The binder in this story covers a mostly helical surface on a PIN domain-containing protein from Campylobacterota. Nonpolar side chains fill the middle of the patch, and lysines, an arginine, a glutamine and other polar residues lie around them. The binder, a 94-residue minibinder, meets this surface mainly with its first helix and the loop that follows.

Target sequence: MTKIFLDANILIDISDDTRPYAAESGKLFAYLVQNRSLYELFTSCDLMTTVYYLLRKQLDKKTVLKKLKTMNSIMTIVDFSNKEIDEAIFLMEKNHKFSDLEDTIQFVMAKKVRCDYMVTHDKGFYGYGIPILGSKKALEILSNQKH

Starting binder: MDEDEEEEEIKEAVKEFVVALLILVDLFSSPKNIKDFLRSSVKDPKERKKFLEQVIEVLEKLAEEEEDEEDKEKLKYLISIIKEFLEEDEEEEQ

Predicted complex (target, then binder):
Amino acid sequence: MTKIFLDANILIDISDDTRPYAAESGKLFAYLVQNRSLYELFTSCDLMTTVYYLLRKQLDKKTVLKKLKTMNSIMTIVDFSNKEIDEAIFLMEKNHKFSDLEDTIQFVMAKKVRCDYMVTHDKGFYGYGIPILGSKKALEILSNQKH
Amino acid sequence: MDEDEEEEEIKEAVKEFVVALLILVDLFSSPKNIKDFLRSSVKDPKERKKFLEQVIEVLEKLAEEEEDEEDKEKLKYLISIIKEFLEEDEEEEQ
Repeated sequence: MTKIFLDANILIDISDDTRPYAAESGKLFAYLVQNRSLYELFTSCDLMTTVYYLLRKQLDKKTVLKKLKTMNSIMTIVDFSNKEIDEAIFLMEKNHKFSDLEDTIQFVMAKKVRCDYMVTHDKGFYGYGIPILGSKKALEILSNQKH
Repeated sequence: MDEDEEEEEIKEAVKEFVVALLILVDLFSSPKNIKDFLRSSVKDPKERKKFLEQVIEVLEKLAEEEEDEEDKEKLKYLISIIKEFLEEDEEEEQ
């Protein structure tokens, strides 16, 4: 199965149609869900709190919790603790391209589970050998791979 | 054969589309994203109509069997979006 790490912003995009990548991320996510036998979807432990916080600005608690329950049922949340934090700090000390701690932790988690791709629109995200794709490009690459 | 192999493949495709649709309706914020997904289901508009009518039939059966009032209303809402989409899709064909 192709392993894909999704930035929390991709999941916010599909829940907020005012965002600049809402349409592209929506199409990618619909494709991934429709083809869920081919793809294993991963995200970070902070996905739930980030999505909850931002969506609660416009939606009630019950609605947001239902969305989180659905997300949790179709994605694997990568666990991390001291080992992953130590690795992230080490990477940032050694390589200036790892400039943001949250991004570096997401990279460490994607590496831990051996993701084939990471999907984000963060232009500053450094993938160190893991391809970093926007939603449109990810859909193009994945849909052109014959099943 | 009790069922045509082609008919069984079509029924399975409808079933898989329904499962995906139920996941996506929870996640998407507006009917626009749902309608985009519906448009992508089948390229040919006439075959798309046939396919989505079968999707509606499955959803109607699920709604009849559903005991949870909130889940029942979700199914009815989704049926209404698909029917609205089919009316819009037919108008664009003219």

Every structure and binding outcome here comes from computation, and nothing was measured in a lab. Each variant is built on the best design so far, called the template, and compared with it.

What happens when L27M, F28E, F37L and E70R go in together? In the binder, L27 nestles among target residues I14, F29, K67, T70 and M71, with backbone hydrogen bonds to S15 and K67. F28 rests against the target's I14 and G26, F37 against its A30 and Q34, and E70 forms a salt bridge with its K62.

Result: Predicted binding is about the same, so the template stays. M27 reproduces leucine's contacts, E28 only grazes the target, and L37 keeps Q34 but loses A30. R70 pairs with target D60 and hydrogen-bonds to T63, though it sits near the like-charged K62. Gains and losses may cancel.

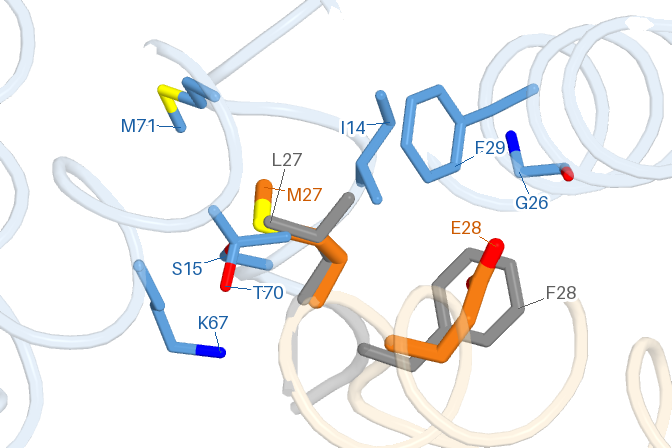
L27M and F28E near target I14, G26, F29 and M71, with old side chains in gray, new ones in orange and target residues in blue. Dashes in these pictures mark polar contacts in a single prediction; a bond that most other predictions lack is treated as absent in the text.

How does the binder take A20T, L27N, F28M and E70L? A20 only brushes target V33, Q34 and R36. L27 and F28 share the nonpolar area around target I14, and E70 has its salt bridge.

Result: This variant is predicted to impair binding and is dropped. T20 gains a hydrogen bond to target R36, but N27 loses I14 and M71, M28 loses I14, and L70 cannot pair with K62. A small polar asparagine seems a poor match for a greasy pocket, though the blame cannot be assigned to one edit.

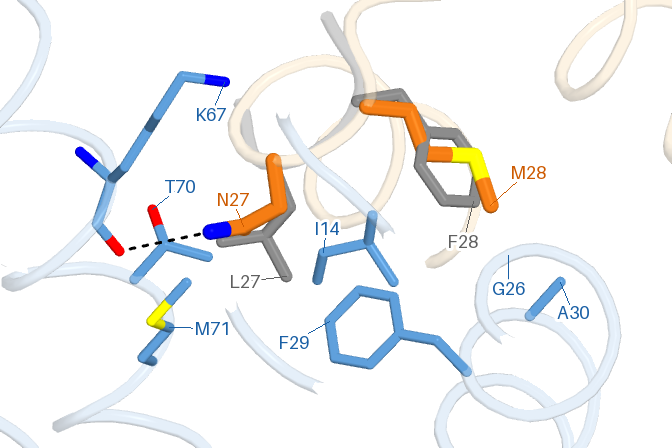
L27N and F28M beside target I14, G26, F29 and M71.

What about F37H alone? F37, on the binder's second helix, lies against target A30 and Q34.

Result: The edit is predicted to stabilize the complex, and this variant becomes the template. H37 keeps those contacts and adds a hydrogen bond to Q34, while binder A20 settles against target V33 and Q34. Histidine probably suits this spot because it offers a flat ring along with nitrogens that can engage glutamine's amide.

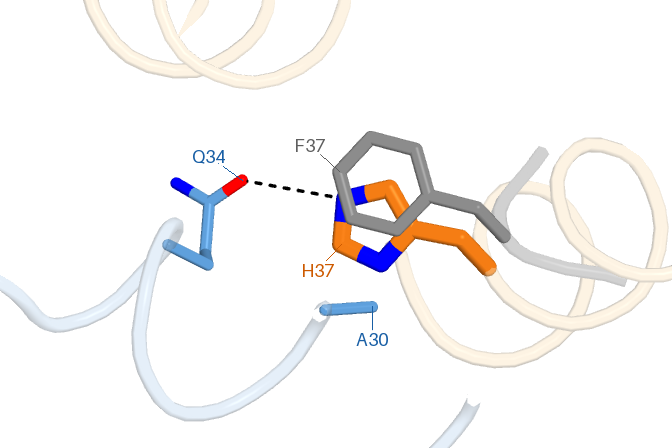
F37H next to target A30 and Q34.

How does L27Y compare? The leucine occupies the pocket lined by target I14, F29, K67, T70 and M71.

Result: Tyrosine is predicted to destabilize the complex, so leucine stays. Y27 hydrogen-bonds to the backbone at target K67 and M71, but its own backbone bond to S15 disappears. Binder D26 and S29 also lose packing, which suggests that the rigid ring nudges its neighbors out of place.

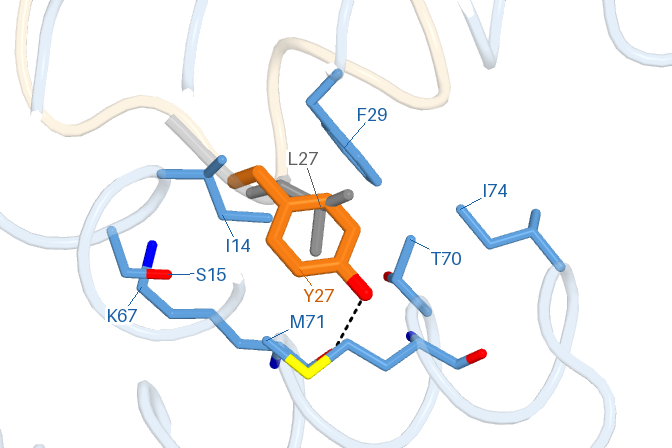
L27Y among target I14, S15, F29, K67, T70 and M71.

What do E16L, F17G, D26S and N33D do as a set? In this template, binder D26 forms a salt bridge with target K66 and hydrogen-bonds to T70 and, through its backbone, to K67. E16 skims target Q34 and R36, F17 skims Q34, and N33 lightly meets the area around I14 and G26.

Result: The set is predicted to impair binding severely and is discarded. L16, G17 and D33 make no lasting contact, and S26 gives up both the salt bridge and the T70 hydrogen bond. Removing acids near the target's basic residues may hurt, and glycine could also loosen the first helix.

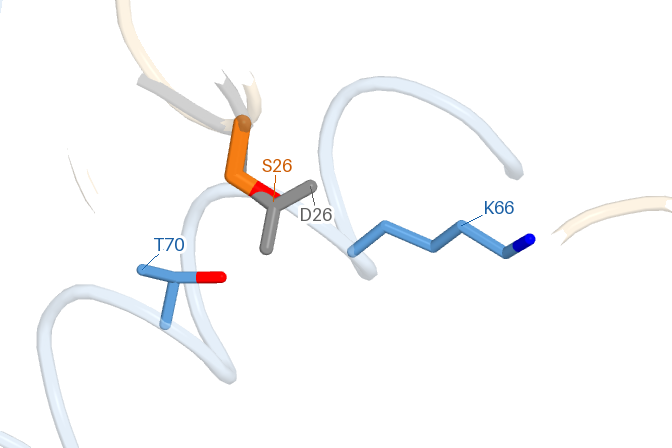
D26S with target K66 and T70.

Now what about L27W? Here tryptophan replaces the leucine that sits between target I14, F29 and M71.

Result: The complex is predicted to be less stable, and the template is unchanged. W27 keeps leucine's contacts, reaches target L11 and adds a hydrogen bond to the K67 backbone, although binder D36 loses touch with target K27. The contacts do not readily explain the outcome. Taken with tyrosine, it hints that large rings fit awkwardly here.

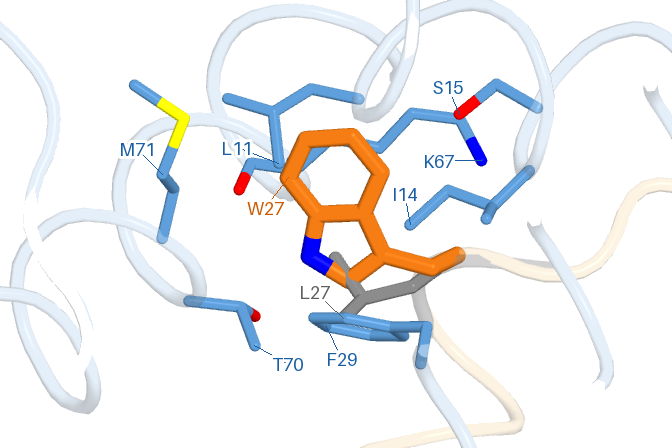
L27W among target L11, I14, F29, K67 and M71.

What comes of combining D4G, E16D, L27M and E91A? Binder D4 and E91 have no steady contact with the target. E16 is only lightly in touch with target Q34 and R36, and L27 sits in its pocket.

Result: This combination is predicted to improve binding, and all four edits enter the template. D16 forms a salt bridge and a backbone hydrogen bond with target R36, and also hydrogen-bonds to Q34. M27 matches leucine's contacts, binder F28 gains target F29, and G4 and A91 stay off the interface. The shorter acid may hold its charge in a better position, but no edit can be credited separately.

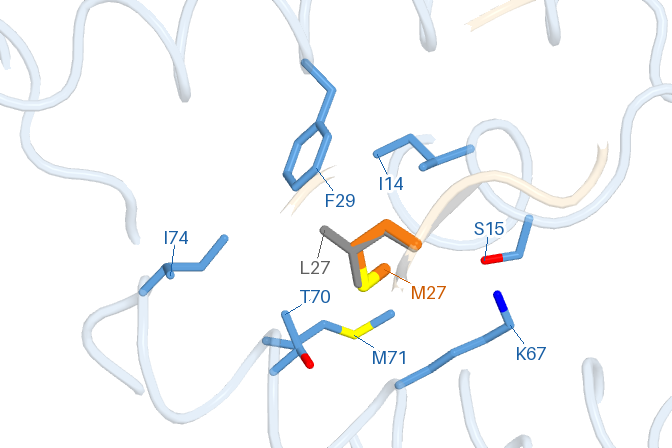
L27M in the pocket of target I14, F29, K67, T70 and M71.

How do D16W, L24F, S29N and N33M fare? Binder D16 holds target Q34 and R36, and L24 covers F29, A30 and V33. S29 touches target S15 and hydrogen-bonds to the D17 backbone, while N33 just reaches I14.

Result: Together they are predicted to destabilize the complex, so none is kept. W16 spreads over target Q34, R36 and S37 but cannot form the salt bridge. F24 keeps leucine's partners, N29 bonds to the S15 backbone, and M33 meets target G26 and K27. The lost charge pair is one plausible cause.

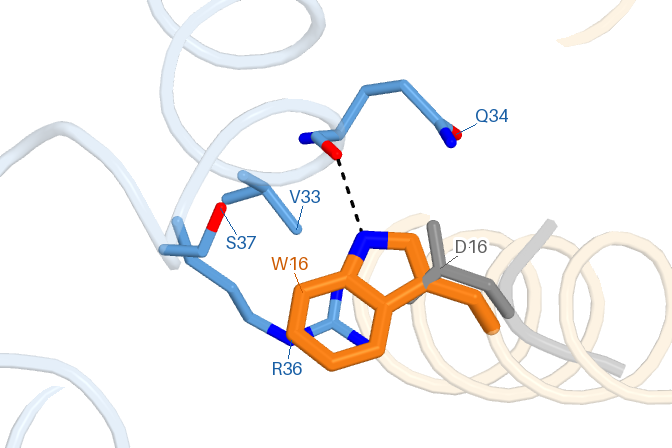
D16W alongside target V33, Q34, R36 and S37.

What if the edits are L24M, M27H, F28V and S30Y? Binder L24, M27 and F28 together cover the target's nonpolar center, including I14, F29, A30, V33 and M71. S30 makes glancing contact with target D17.

Result: The variant is predicted to destabilize the complex greatly and is set aside. No reliable bound arrangement emerges, so there are no new contacts to read. Changing so much of the nonpolar face at once, including a polar ring at position 27, may undo the fit.

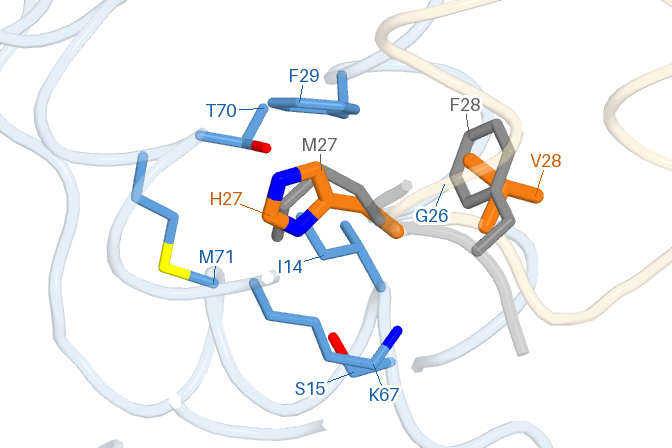
M27H and F28V, shown with target I14, G26, F29 and M71.

Does E3S make a difference? E3 lies near the binder's N-terminus and has no regular target partner.

Result: Predicted binding is essentially unchanged, and E3 stays. Serine makes no steady contact either, which probably explains the indifference, although binder S29 loses its packing with target S15.

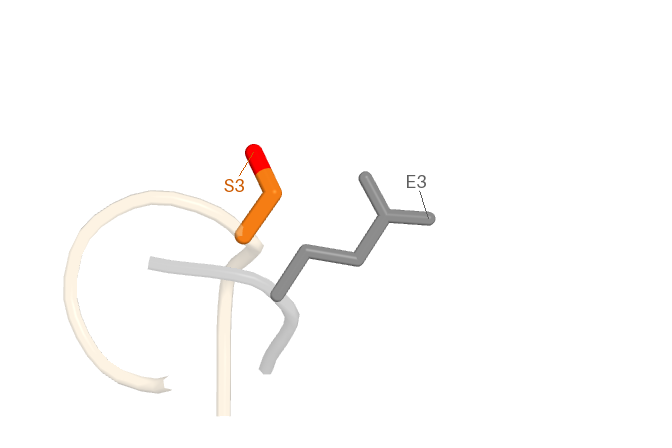
E3S, with no target residue close enough to draw.

What follows from I23V, L24A, F28R and D71Q? Binder I23 leans on target V33 and I74, L24 on F29, A30 and V33, and F28 on I14, G26, F29 and A30. D71 hardly reaches target K66.

Result: These edits are predicted to impair binding sharply, and the template stands. V23 adds contacts with target F29 and T70, and Q71 changes little. However, A24 loses its hold, R28 leaves phenylalanine's site to lie against the like-charged K67, and binder D16 and D26 lose hydrogen bonds. Lost nonpolar coverage and charge repulsion probably both contribute.

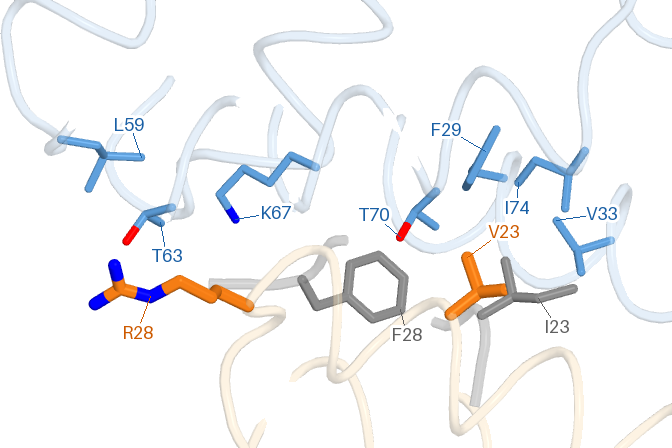
F28R and I23V near target F29, V33, K67, T70 and I74.

How about F28W by itself? The binder's phenylalanine spans target I14, G26, F29 and A30.

Result: Tryptophan is predicted to impair binding and is not kept. W28 retains only A30, and binder F17, S29 and H37 each lose some packing. The larger ring seems unable to settle where phenylalanine does, and may disturb the surrounding fit.

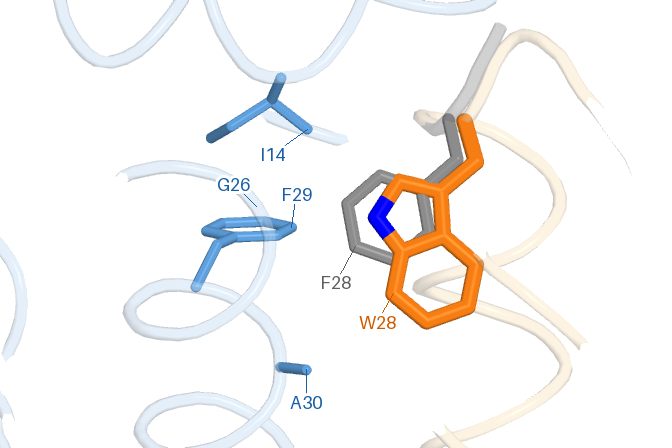
F28W beside target I14, G26, F29 and A30.

What does S80I do? S80 is on the binder's fourth helix, without a steady target contact.

Result: The predicted stability of the complex hardly moves, so serine remains. I80 finds no partner either, and the added nonpolar surface presumably has nothing on the target to cover.

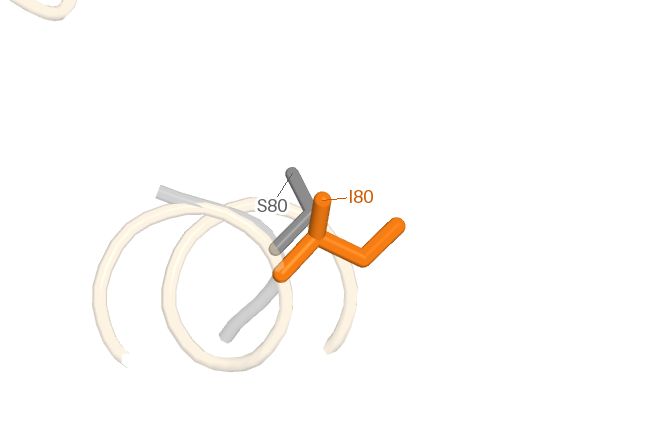
S80I, with no target residue near enough to show.

What does A20T do on its own? Binder A20 now rests against target V33 and Q34.

Result: The edit is predicted to leave binding about where it was, and alanine stays. T20 keeps that packing and hydrogen-bonds to target Q34 and R36. Meanwhile, binder D16 loses its backbone bond to R36, and L24 and F28 shed some packing, so the new bonds may simply replace other interactions.

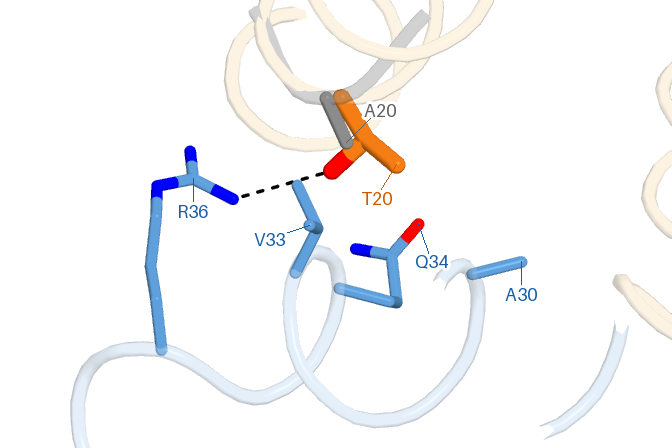
A20T with target A30, V33, Q34 and R36.

What changes with F17M? The binder's F17 lies against target Q34.

Result: No clear change in binding is predicted, and the template holds. M17 only brushes Q34, and binder D16 loses its backbone bond to target R36. The ring's contact therefore appears to be a modest contributor.

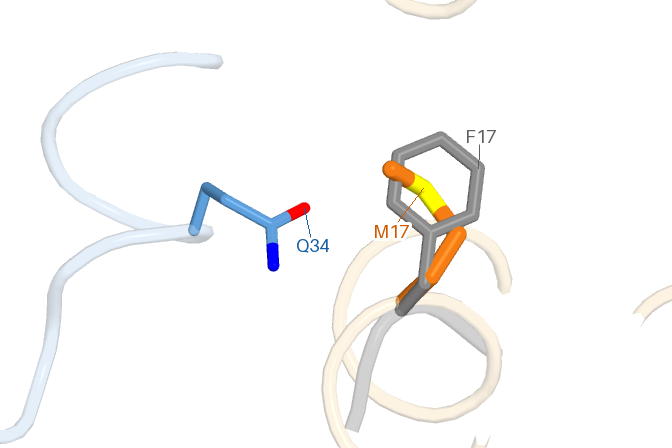
F17M next to target Q34.

And S29N alone? This loop serine touches target S15 and hydrogen-bonds to the backbone of target D17.

Result: The complex is predicted to be about as stable as before, so S29 stays. N29 still touches S15, and trades the D17 bond for bonds to the S15 backbone and K67. Either small polar side chain seems able to find partners here.

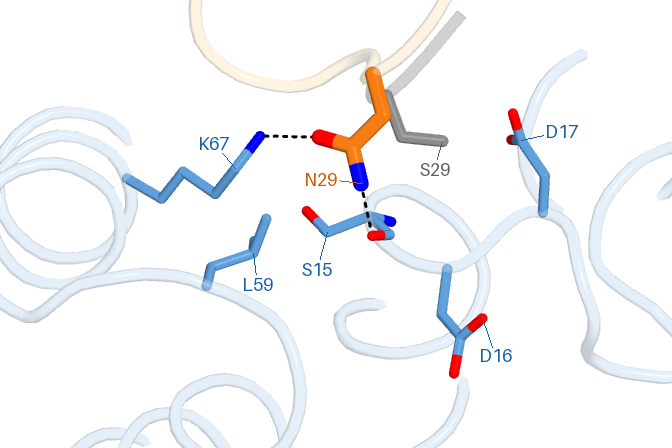
S29N among target S15, D17 and K67.

The best design overall carries D4G, E16D, L27M, F37H and E91A. It is predicted to bind far better than the starting binder, with a confidently modelled interface.

Final binder: MDEGEEEEEIKEAVKDFVVALLILVDMFSSPKNIKDHLRSSVKDPKERKKFLEQVIEVLEKLAEEEEDEEDKEKLKYLISIIKEFLEEDEAEEQ

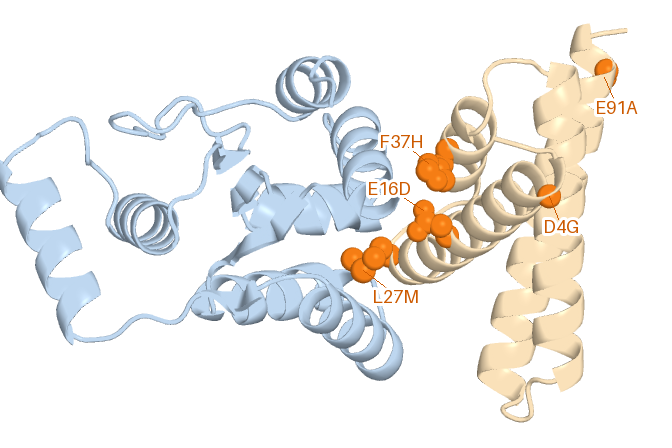
The final complex, with the target in pale blue, the binder in pale orange and side chains that differ from the start as orange spheres.

So what does this target want? The predictions favor a nonpolar center made of binder I23, L24, methionine or leucine at 27, and F28, covering target I14, F29, A30, V33, M71 and I74. Around it, they favor polar partners: aspartate at 16 for target R36 and Q34, aspartate at 26 for T70, and histidine at 37 for Q34. Of these, only the histidine's benefit is shown by a single edit. Binder E70 pairs with target K62, though a variant with arginine there does about as well.

The predictions leave room for alanine or threonine at 20, phenylalanine or methionine at 17, and serine or asparagine at 29. They argue against tyrosine or tryptophan at 27 and tryptophan at 28. Less directly, because these edits come in groups, they disfavor polar residues at 27, alanine at 24, arginine at 28 and removing the acids at 16 and 26. Extra contacts count for little when they appear to cost the existing fit.